Mutating a minibinder against a gamma-glutamylcyclotransferase

The site on this gamma-glutamylcyclotransferase from Rhodanobacteraceae posed a problem of mixed chemistry. Small hydrophobic patches of valine, proline and tryptophan lay among histidines and residues of both charges, many of them on loops. A binder had to cover the nonpolar surface without stranding the polar groups beside it.

Target sequence: MATLRYFAYGSNMLRERLVARVSTARAVAVGVVRDFRLDFAKVSVDHSGKGDMVSSPGGEVWGVLYEFDASQKADLDKHEGPHYRAQEVVVATPSGDETAWAYMADPQRRDPSNVPYDWYLALIVAGARQGGLPEAYIQALEATTFHVHGDEEWKERKNALAALAAAGMTGVLDEMRQREVLITGG

Starting binder, 70 residues: NEFEEDIEAFADDDPQHPHKYYLRYTVEELLKIKGGEEYIRRLLRRLKAAGSNDEKDDILFEAYKYVKSQ

Structure prediction before any mutation:
């Protein structure tokens, strides 16, 4: 079966989340895409910000390079939805540069003032820790402004919590929420 | 809310275009805004008249921007 390379830099870095959608996925390497920066400007159907990579000379976006069976590309596209576009990027890895798919937002659907929900950011922090991304990068992720989201009926929130639990990483979200309480004087 | 039947009647023919969920969140936000019910009625009329998924996406994103400007 032919395989594809996929650079995960957002919530799909967490293996348990990705394999729930793309069962053949396996991590290949930690990588970096240069001259881009991460933001959370992609507008979601729940009005929150989702991850995007935007051109930024001198910037870096770290992530996990995955491999998966090409027969599952449609499953991945379906999960990403119509407002992300797959594009090829050059990923620097310890073994050299590789070309891989990455999903980037439709520029027409961005709001730079938006922020992610807590459960979405937790997936990214958890995935970054699991993948072994640089500590300074993880600390920058942890410093991201977010909204606490309490809609327990939202299926994407449920799915995120299940993935964190499957990874044994529910502590990430607990830590974020506790930090938010301290900041707000709660 | 008073718009729940309209939201549920709104077709979601393409799983990759979850317009029903987008509409639901948008309506919930509009209900928090003065004049939001009037906007919702216009929004629903425009969505019903829309001829494509792309047009529906544009209409919903316009509503998102309106919500954010309030």
């Amino acid at each position: 079966m032919a395989t594809l390379r996929y650079f995960a830099y957002g919530s799909n870095m967490l293996r348990e989340r990705l394999v729930a959608r793309v069962s053949t996925a396996r991590a290949v390497a930690v990588g970096v895409v240069r001259d881009f920066r991460l933001d959370f400007a992609k507008v979601s159907v729940d009005h929150s910000g989702k991850g995007d990579m935007v051109s930024s000379p001198g910037g870096e976006v770290w992530g996990v390079l995955y491999e998966f069976d090409a027969s599952q590309k449609a499953d991945l596209d379906k999960h990403e939805g119509p407002h992300y576009r797959a594009q090829e990027v050059v990923v620097a890895t310890p073994s050299g540069d590789e070309t891989a798919w990455a999903y980037m937002a439709d520029p027409q659907r961005r709001d730079p003032s938006n922020v992610p929900y807590d459960w979405y950011l937790a997936l990214i922090v958890a995935g970054a820790r699991q993948g072994g991304l640089p500590e300074a990068y993880i600390q920058a992720l942890e410093a991201t402004t977010f909204h606490v989201h309490g809609d327990e009926e939202w299926k994407e929130r449920k799915n995120a919590l299940a993935a964190l639990a499957a990874a044994g990483m529910t502590g990430v979200l607990d830590e974020m929420r506790q930090r938010e309480v301290l900041i707000t004087g709660g | 809310n008073e718009f729940e039947e309209d939201i549920e009647a709104f077709a979601d023919d393409d799983p990759q275009h979850p317009h029903k969920y987008y509409l639901r969140y948008t309506v919930e936000e509009l209900l928090k805004i003065k004049g939001g019910e009037e906007y919702i009625r216009r929004l629903l009329r425009r969505l019903k008249a829309a001829g494509s998924n792309d047009e529906k996406d544009d209409i919903l994103f316009e509503a998102y921007k309106y919500v954010k400007s309030q």

All structures and effects described here were predicted by computer and judged at the interface, and none was measured. The starting binder met the target through a loop around position 17 and through helices 2 and 4. Each trial put two mutations into the template, the best design so far, and they were carried forward only if the variant outranked it. Mutated residues always belong to the binder.

Trial 1 made F61W and Y64L in helix 4. F61 had rested on the target's V43, Q108 and R109, while Y64 had lain against V43, H47 and D111 and hydrogen-bonded to D111 and N114. The result was a large predicted loss. The variant could not be placed reliably on the target. Leucine has no hydroxyl to make those bonds, a plausible cause, though the larger ring at 61 may have contributed.

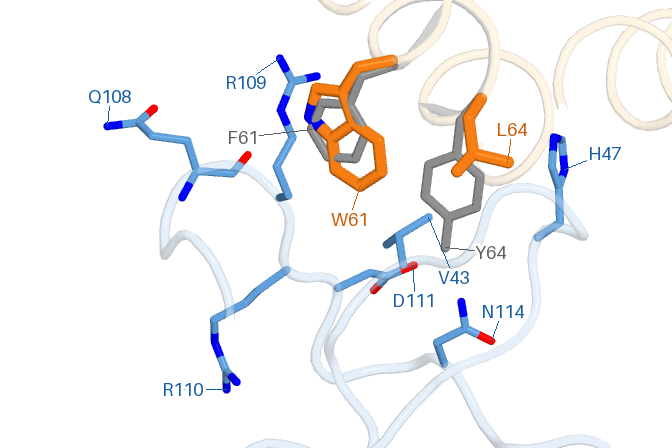
F61W and Y64L laid onto the template's pose, with old side chains gray, new ones orange and target residues, including V43, H47, R109 and D111, blue. Dashes in these pictures mark polar contacts in a single prediction; the text follows the consensus of the predictions, so the two can differ.

Trial 2 paired Y21F, at a helix 2 residue touching the target's W154, with Y64W, at the tyrosine bonded to D111 and N114. Predicted affinity fell sharply, and no dependable binding mode emerged. Tryptophan is aromatic and can donate a hydrogen bond, but its size and geometry may not have suited the tyrosine's place. The effect of Y21F could not be separated.

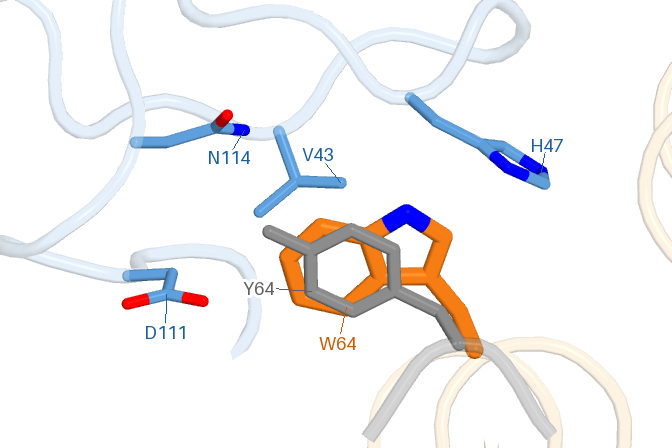
Y64W beside target V43, H47, D111 and N114.

Trial 3 combined Y64L with Y25E, replacing a helix 2 ring that had leaned on the target's D46. By the model, this variant was far less likely to bind, and its placement was uncertain. Besides the missing hydroxyl at 64, a carboxylate near D46 could have been repelled.

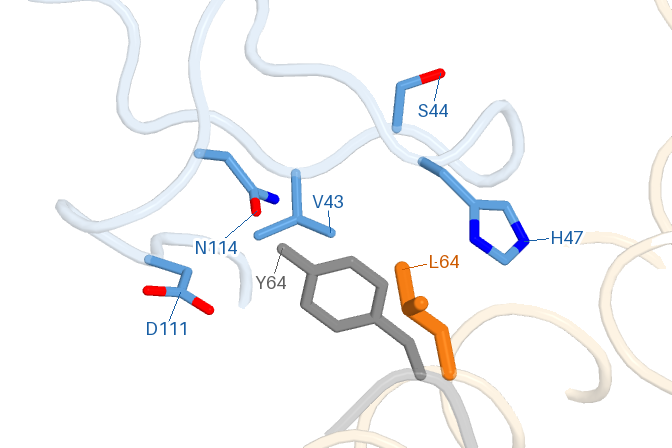
Y64L with target V43, S44, H47, D111 and N114.

Trial 4 introduced Q16I in the loop, where glutamine had touched the target's K78, and Y25W at the ring next to D46. The variant was expected to be a weaker binder. With no trustworthy complex to inspect, I could only infer that isoleucine was a poor neighbor for lysine's charged end, or that tryptophan was too bulky.

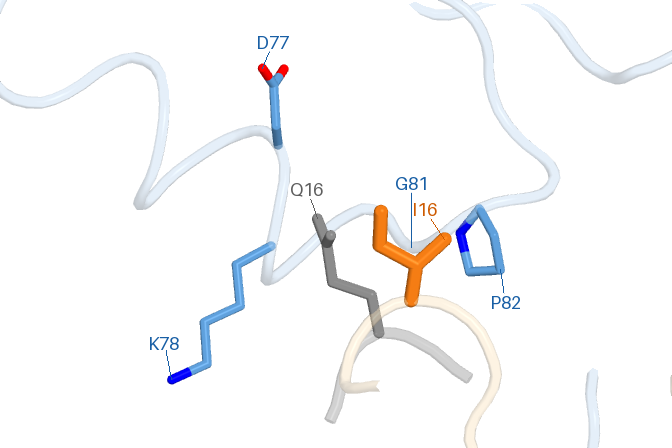
Q16I laid onto the template's pose near target D77, K78, G81 and P82.

In trial 5, Q16N shortened the side chain facing the target's K78, and S52N changed a loop residue with no lasting target contact. Predicted affinity fell. The binder found no clear position. Asparagine keeps the amide but may have lacked the reach, and either mutation could have altered a loop's shape.

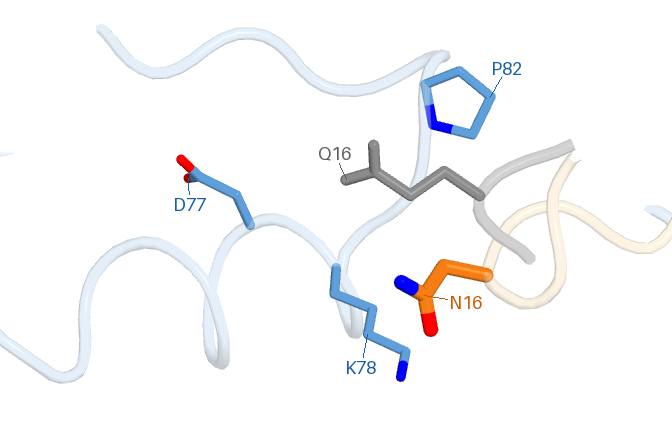
Q16N laid onto the template's pose near target D77, K78 and P82.

Trial 6 made F61P and Y64K, replacing both helix 4 rings that flanked the target's V43. A large predicted loss followed, with no convincing complex. Proline tends to break helices, and lysine, although it could pair with D111, offers no flat face to V43 and H47.

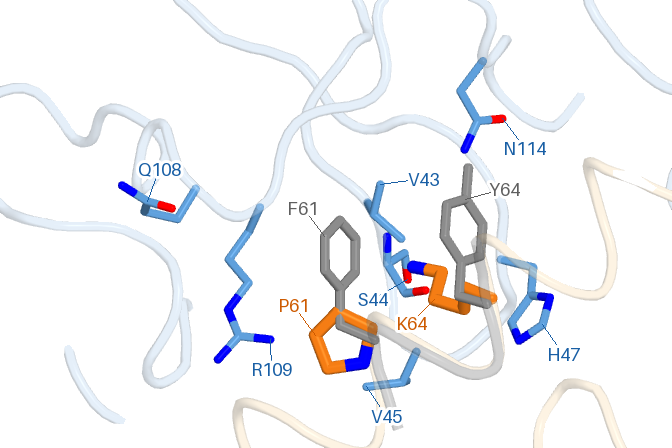
F61P and Y64K laid onto the template's pose, with target residues including V43, H47, Q108 and R109.

Trial 7 brought Y22W, at a helix 2 ring lying on the target's V45 and H47, and L47V, at a helix 3 residue without persistent target contact. This was a predicted gain, and the variant became the template. W22 kept V45 and touched H83 in place of H47, while the binder's V47 still made no regular contact. The broader ring may have covered V45 better, although an indirect effect of L47V remained possible.

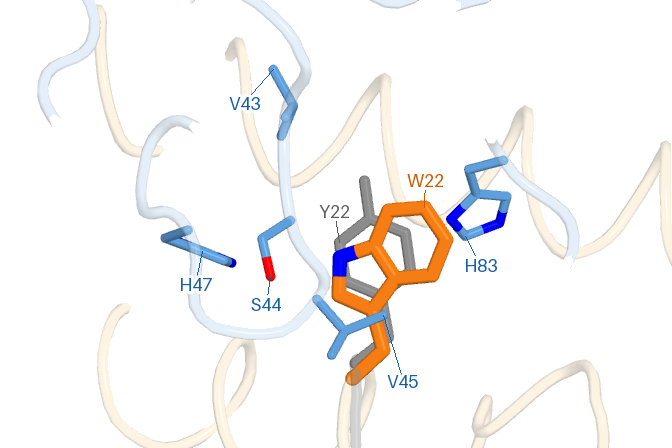
Y22W among target V43, S44, V45, H47 and H83.

Trial 8 tested H17Y, in the loop against the target's P82, with H19N, at a helix 2 position that made no sustained contact. Predicted affinity rose, and both mutations were carried forward. Y17 stayed on P82, N19 gained no partner, and W22 lost its touch on H83. Tyrosine often stacks well on proline, which may have helped, but the contacts alone did not explain the gain.

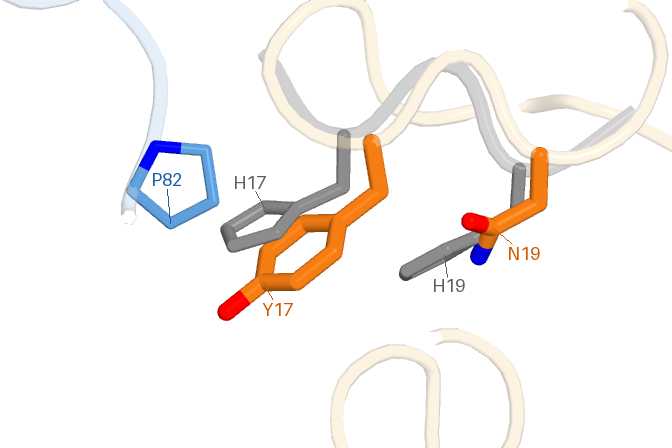
H17Y and H19N, shown with target P82.

Trial 9 made D57E and F61W in helix 4. In this template D57 lay against the target's H83, hydrogen-bonded to it and formed a salt bridge with R109, while F61 covered V43 and R109. The variant was less likely to bind, by the model. W61 kept phenylalanine's partners, but E57 retained only the hydrogen bond, and Y17 came off P82. The longer acid probably sat poorly between H83 and R109, though tryptophan may have shared the cost.

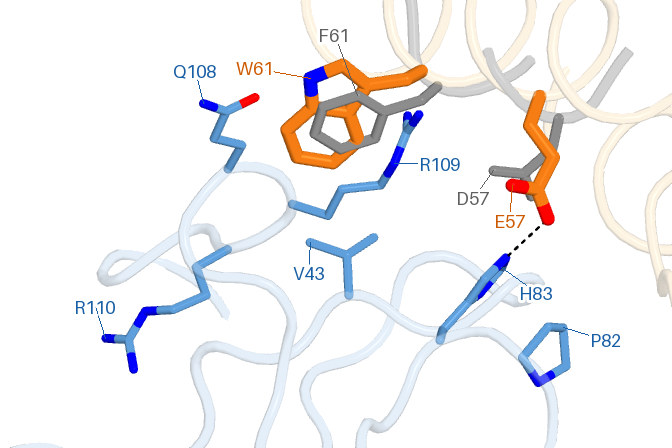
D57E and F61W with target residues including V43, P82, H83 and R109.

Trial 10 joined D57E, at the acid linking the target's H83 and R109, to Y64N, at the ring reaching D111 and N114. This was expected to be a much weaker binder, and the complex was poorly defined. Asparagine can hydrogen-bond but is far shorter than tyrosine, so both polar anchors of helix 4 may have been disturbed together.

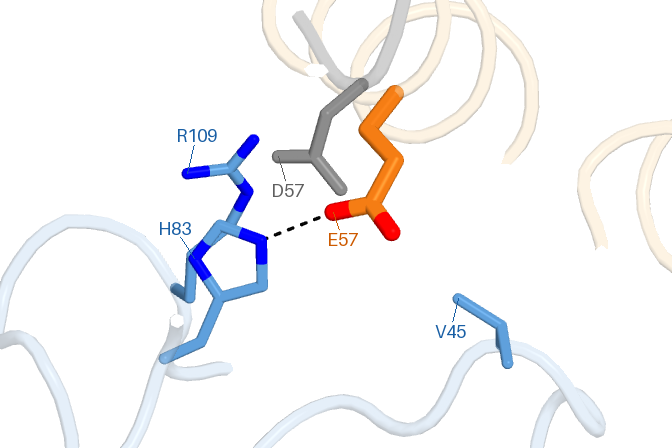
D57E near target V45, H83 and R109.

In trial 11, E29K reversed a helix 2 charge that had rested against the target's H47, and F61A removed the ring over V43 and R109. Predicted affinity dropped steeply. No reliable structure resulted. Alanine would have left that patch largely uncovered, and lysine may have been unwelcome near the histidine.

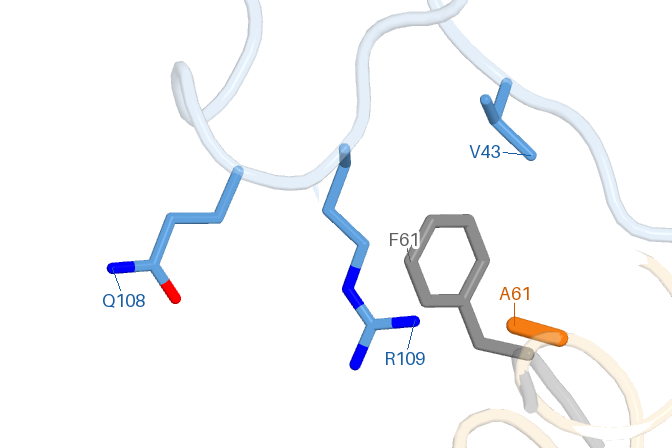
F61A beside target V43, Q108 and R109.

Trial 12 made F61L and Y64R, again at the rings on either side of the target's V43. The model made this variant much less likely to bind and gave it no settled orientation. Leucine stayed hydrophobic and arginine could donate hydrogen bonds, which suggested that ring shape mattered in at least one of these places.

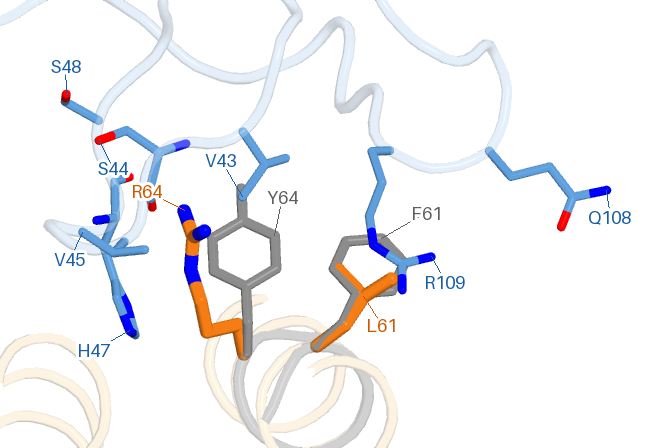
F61L and Y64R laid onto the template's pose, with target residues including V43, H47, Q108 and R109.

Trial 13 altered two neighbors of the target's H47: T26D in helix 2, where threonine had touched and hydrogen-bonded to it, and V67I in helix 4, where valine only grazed it. The variant was expected to be a stronger binder and became the template. D26 kept the hydrogen bond without the packing, I67 remained marginal, and the binder's Y25 now also leaned on H47. A carboxylate may be a better acceptor for the histidine, although neither mutation was tried alone.

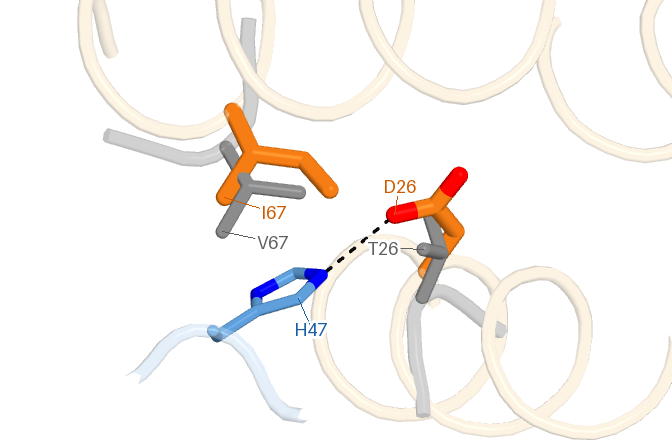
T26D and V67I around target H47.

Trial 14 made Y25K and Y64I. By now Y25 lay on the target's D46 and H47 and hydrogen-bonded to H149 and D151, and Y64 still bonded to D111 and N114. The outcome was a large predicted loss. The binder shifted, with K25 touching only H47 and I64 resting on V43, V45 and H47. Its W22 picked up D46 and W154, and L60 reached V45, but Q16, P18 and E29 lost their partners. The new packing apparently could not replace the tyrosines' hydrogen bonds.

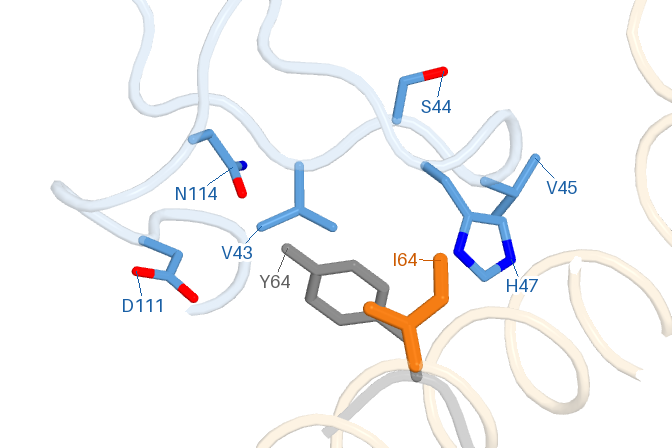
Y64I with target V43, S44, V45, H47, D111 and N114.

Trial 15 combined Y21M, at the ring against the target's W154, with E29A, at the glutamate against H47. Predicted affinity rose, and the pair entered the template. M21 stayed on W154, while A29 scarcely reached H47. Flexible methionine may have fitted the indole face better, or alanine may have steadied the helix and removed a charge near D26. The contacts did not decide between these explanations.

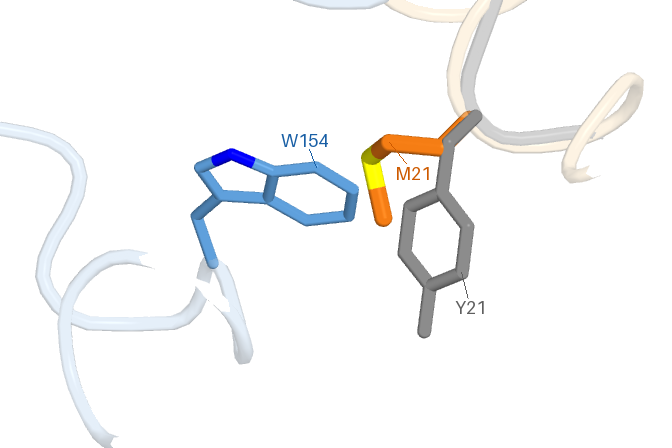
Y21M against target W154.

Trial 16 made Y25Q, at the tyrosine bonded to the target's H149 and D151, and F61T, at the ring on V43 and R109. The variant was far less likely to bind, by the model, and its position was unresolved. Glutamine probably could not match tyrosine's rigid reach, and threonine offers little surface and is less comfortable in a helix.

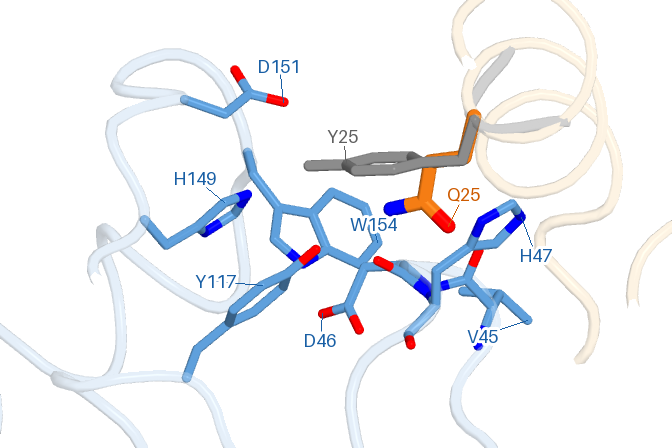
Y25Q laid onto the template's pose, with target residues including D46, H47, H149 and D151.

Trial 17 made D26V, at the aspartate hydrogen-bonded to the target's H47, and A29E, at the alanine just brushing it. Predicted affinity fell a long way, and no credible complex formed. Earlier templates had accommodated E29, so suspicion fell mainly on valine, whose side chain cannot hydrogen-bond.

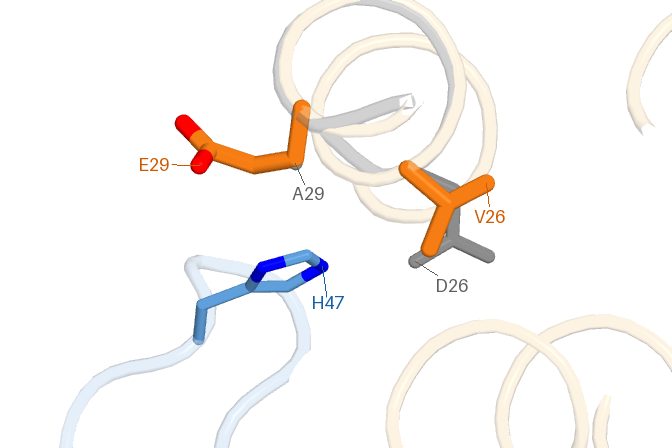
D26V and A29E laid onto the template's pose beside target H47.

The best design came from trial 15 and carried H17Y, H19N, Y21M, Y22W, T26D, E29A, L47V and V67I. Its interface was modelled with confidence, and it was expected to be a much stronger binder than the start.

Final sequence: NEFEEDIEAFADDDPQYPNKMWLRYDVEALLKIKGGEEYIRRLLRRVKAAGSNDEKDDILFEAYKYIKSQ

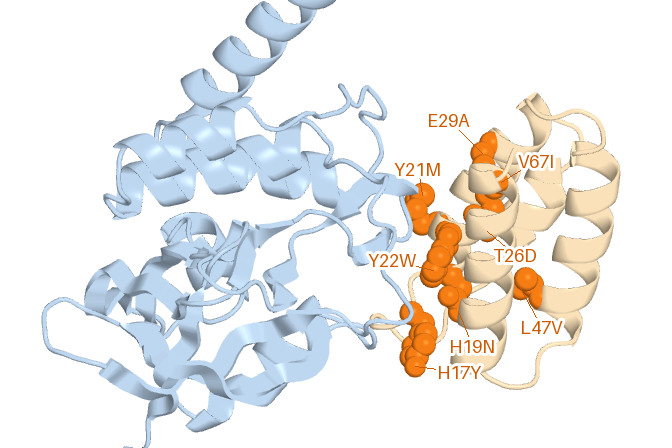
The whole final complex, with the target pale blue, the binder pale orange and side chains that differ from the start as orange spheres.

For this target, the predictions favored rings that cover nonpolar surface while presenting polar tips to the loops. The binder's Y64 spanned V43 and H47 to bond with D111 and N114, Y25 reached past D46 and H47 to H149 and D151, and F61 covered V43 and R109. Every variant that replaced one of these three brought a predicted loss, although always alongside another mutation. Short acids were favored at 26, facing the target's H47, and at 57, between H83 and R109, with the binder's D58 also pairing with R109.

Around that core, the model preferred designs with tryptophan at 22 on the target's V45, tyrosine at 17 on P82 and methionine at 21 on W154, with glutamine kept at 16 beside K78. The predictions argued against replacing the three central rings, lengthening the acid at 57, or putting a nonpolar side chain at 26, where the target's H47 appeared to want a hydrogen-bond partner.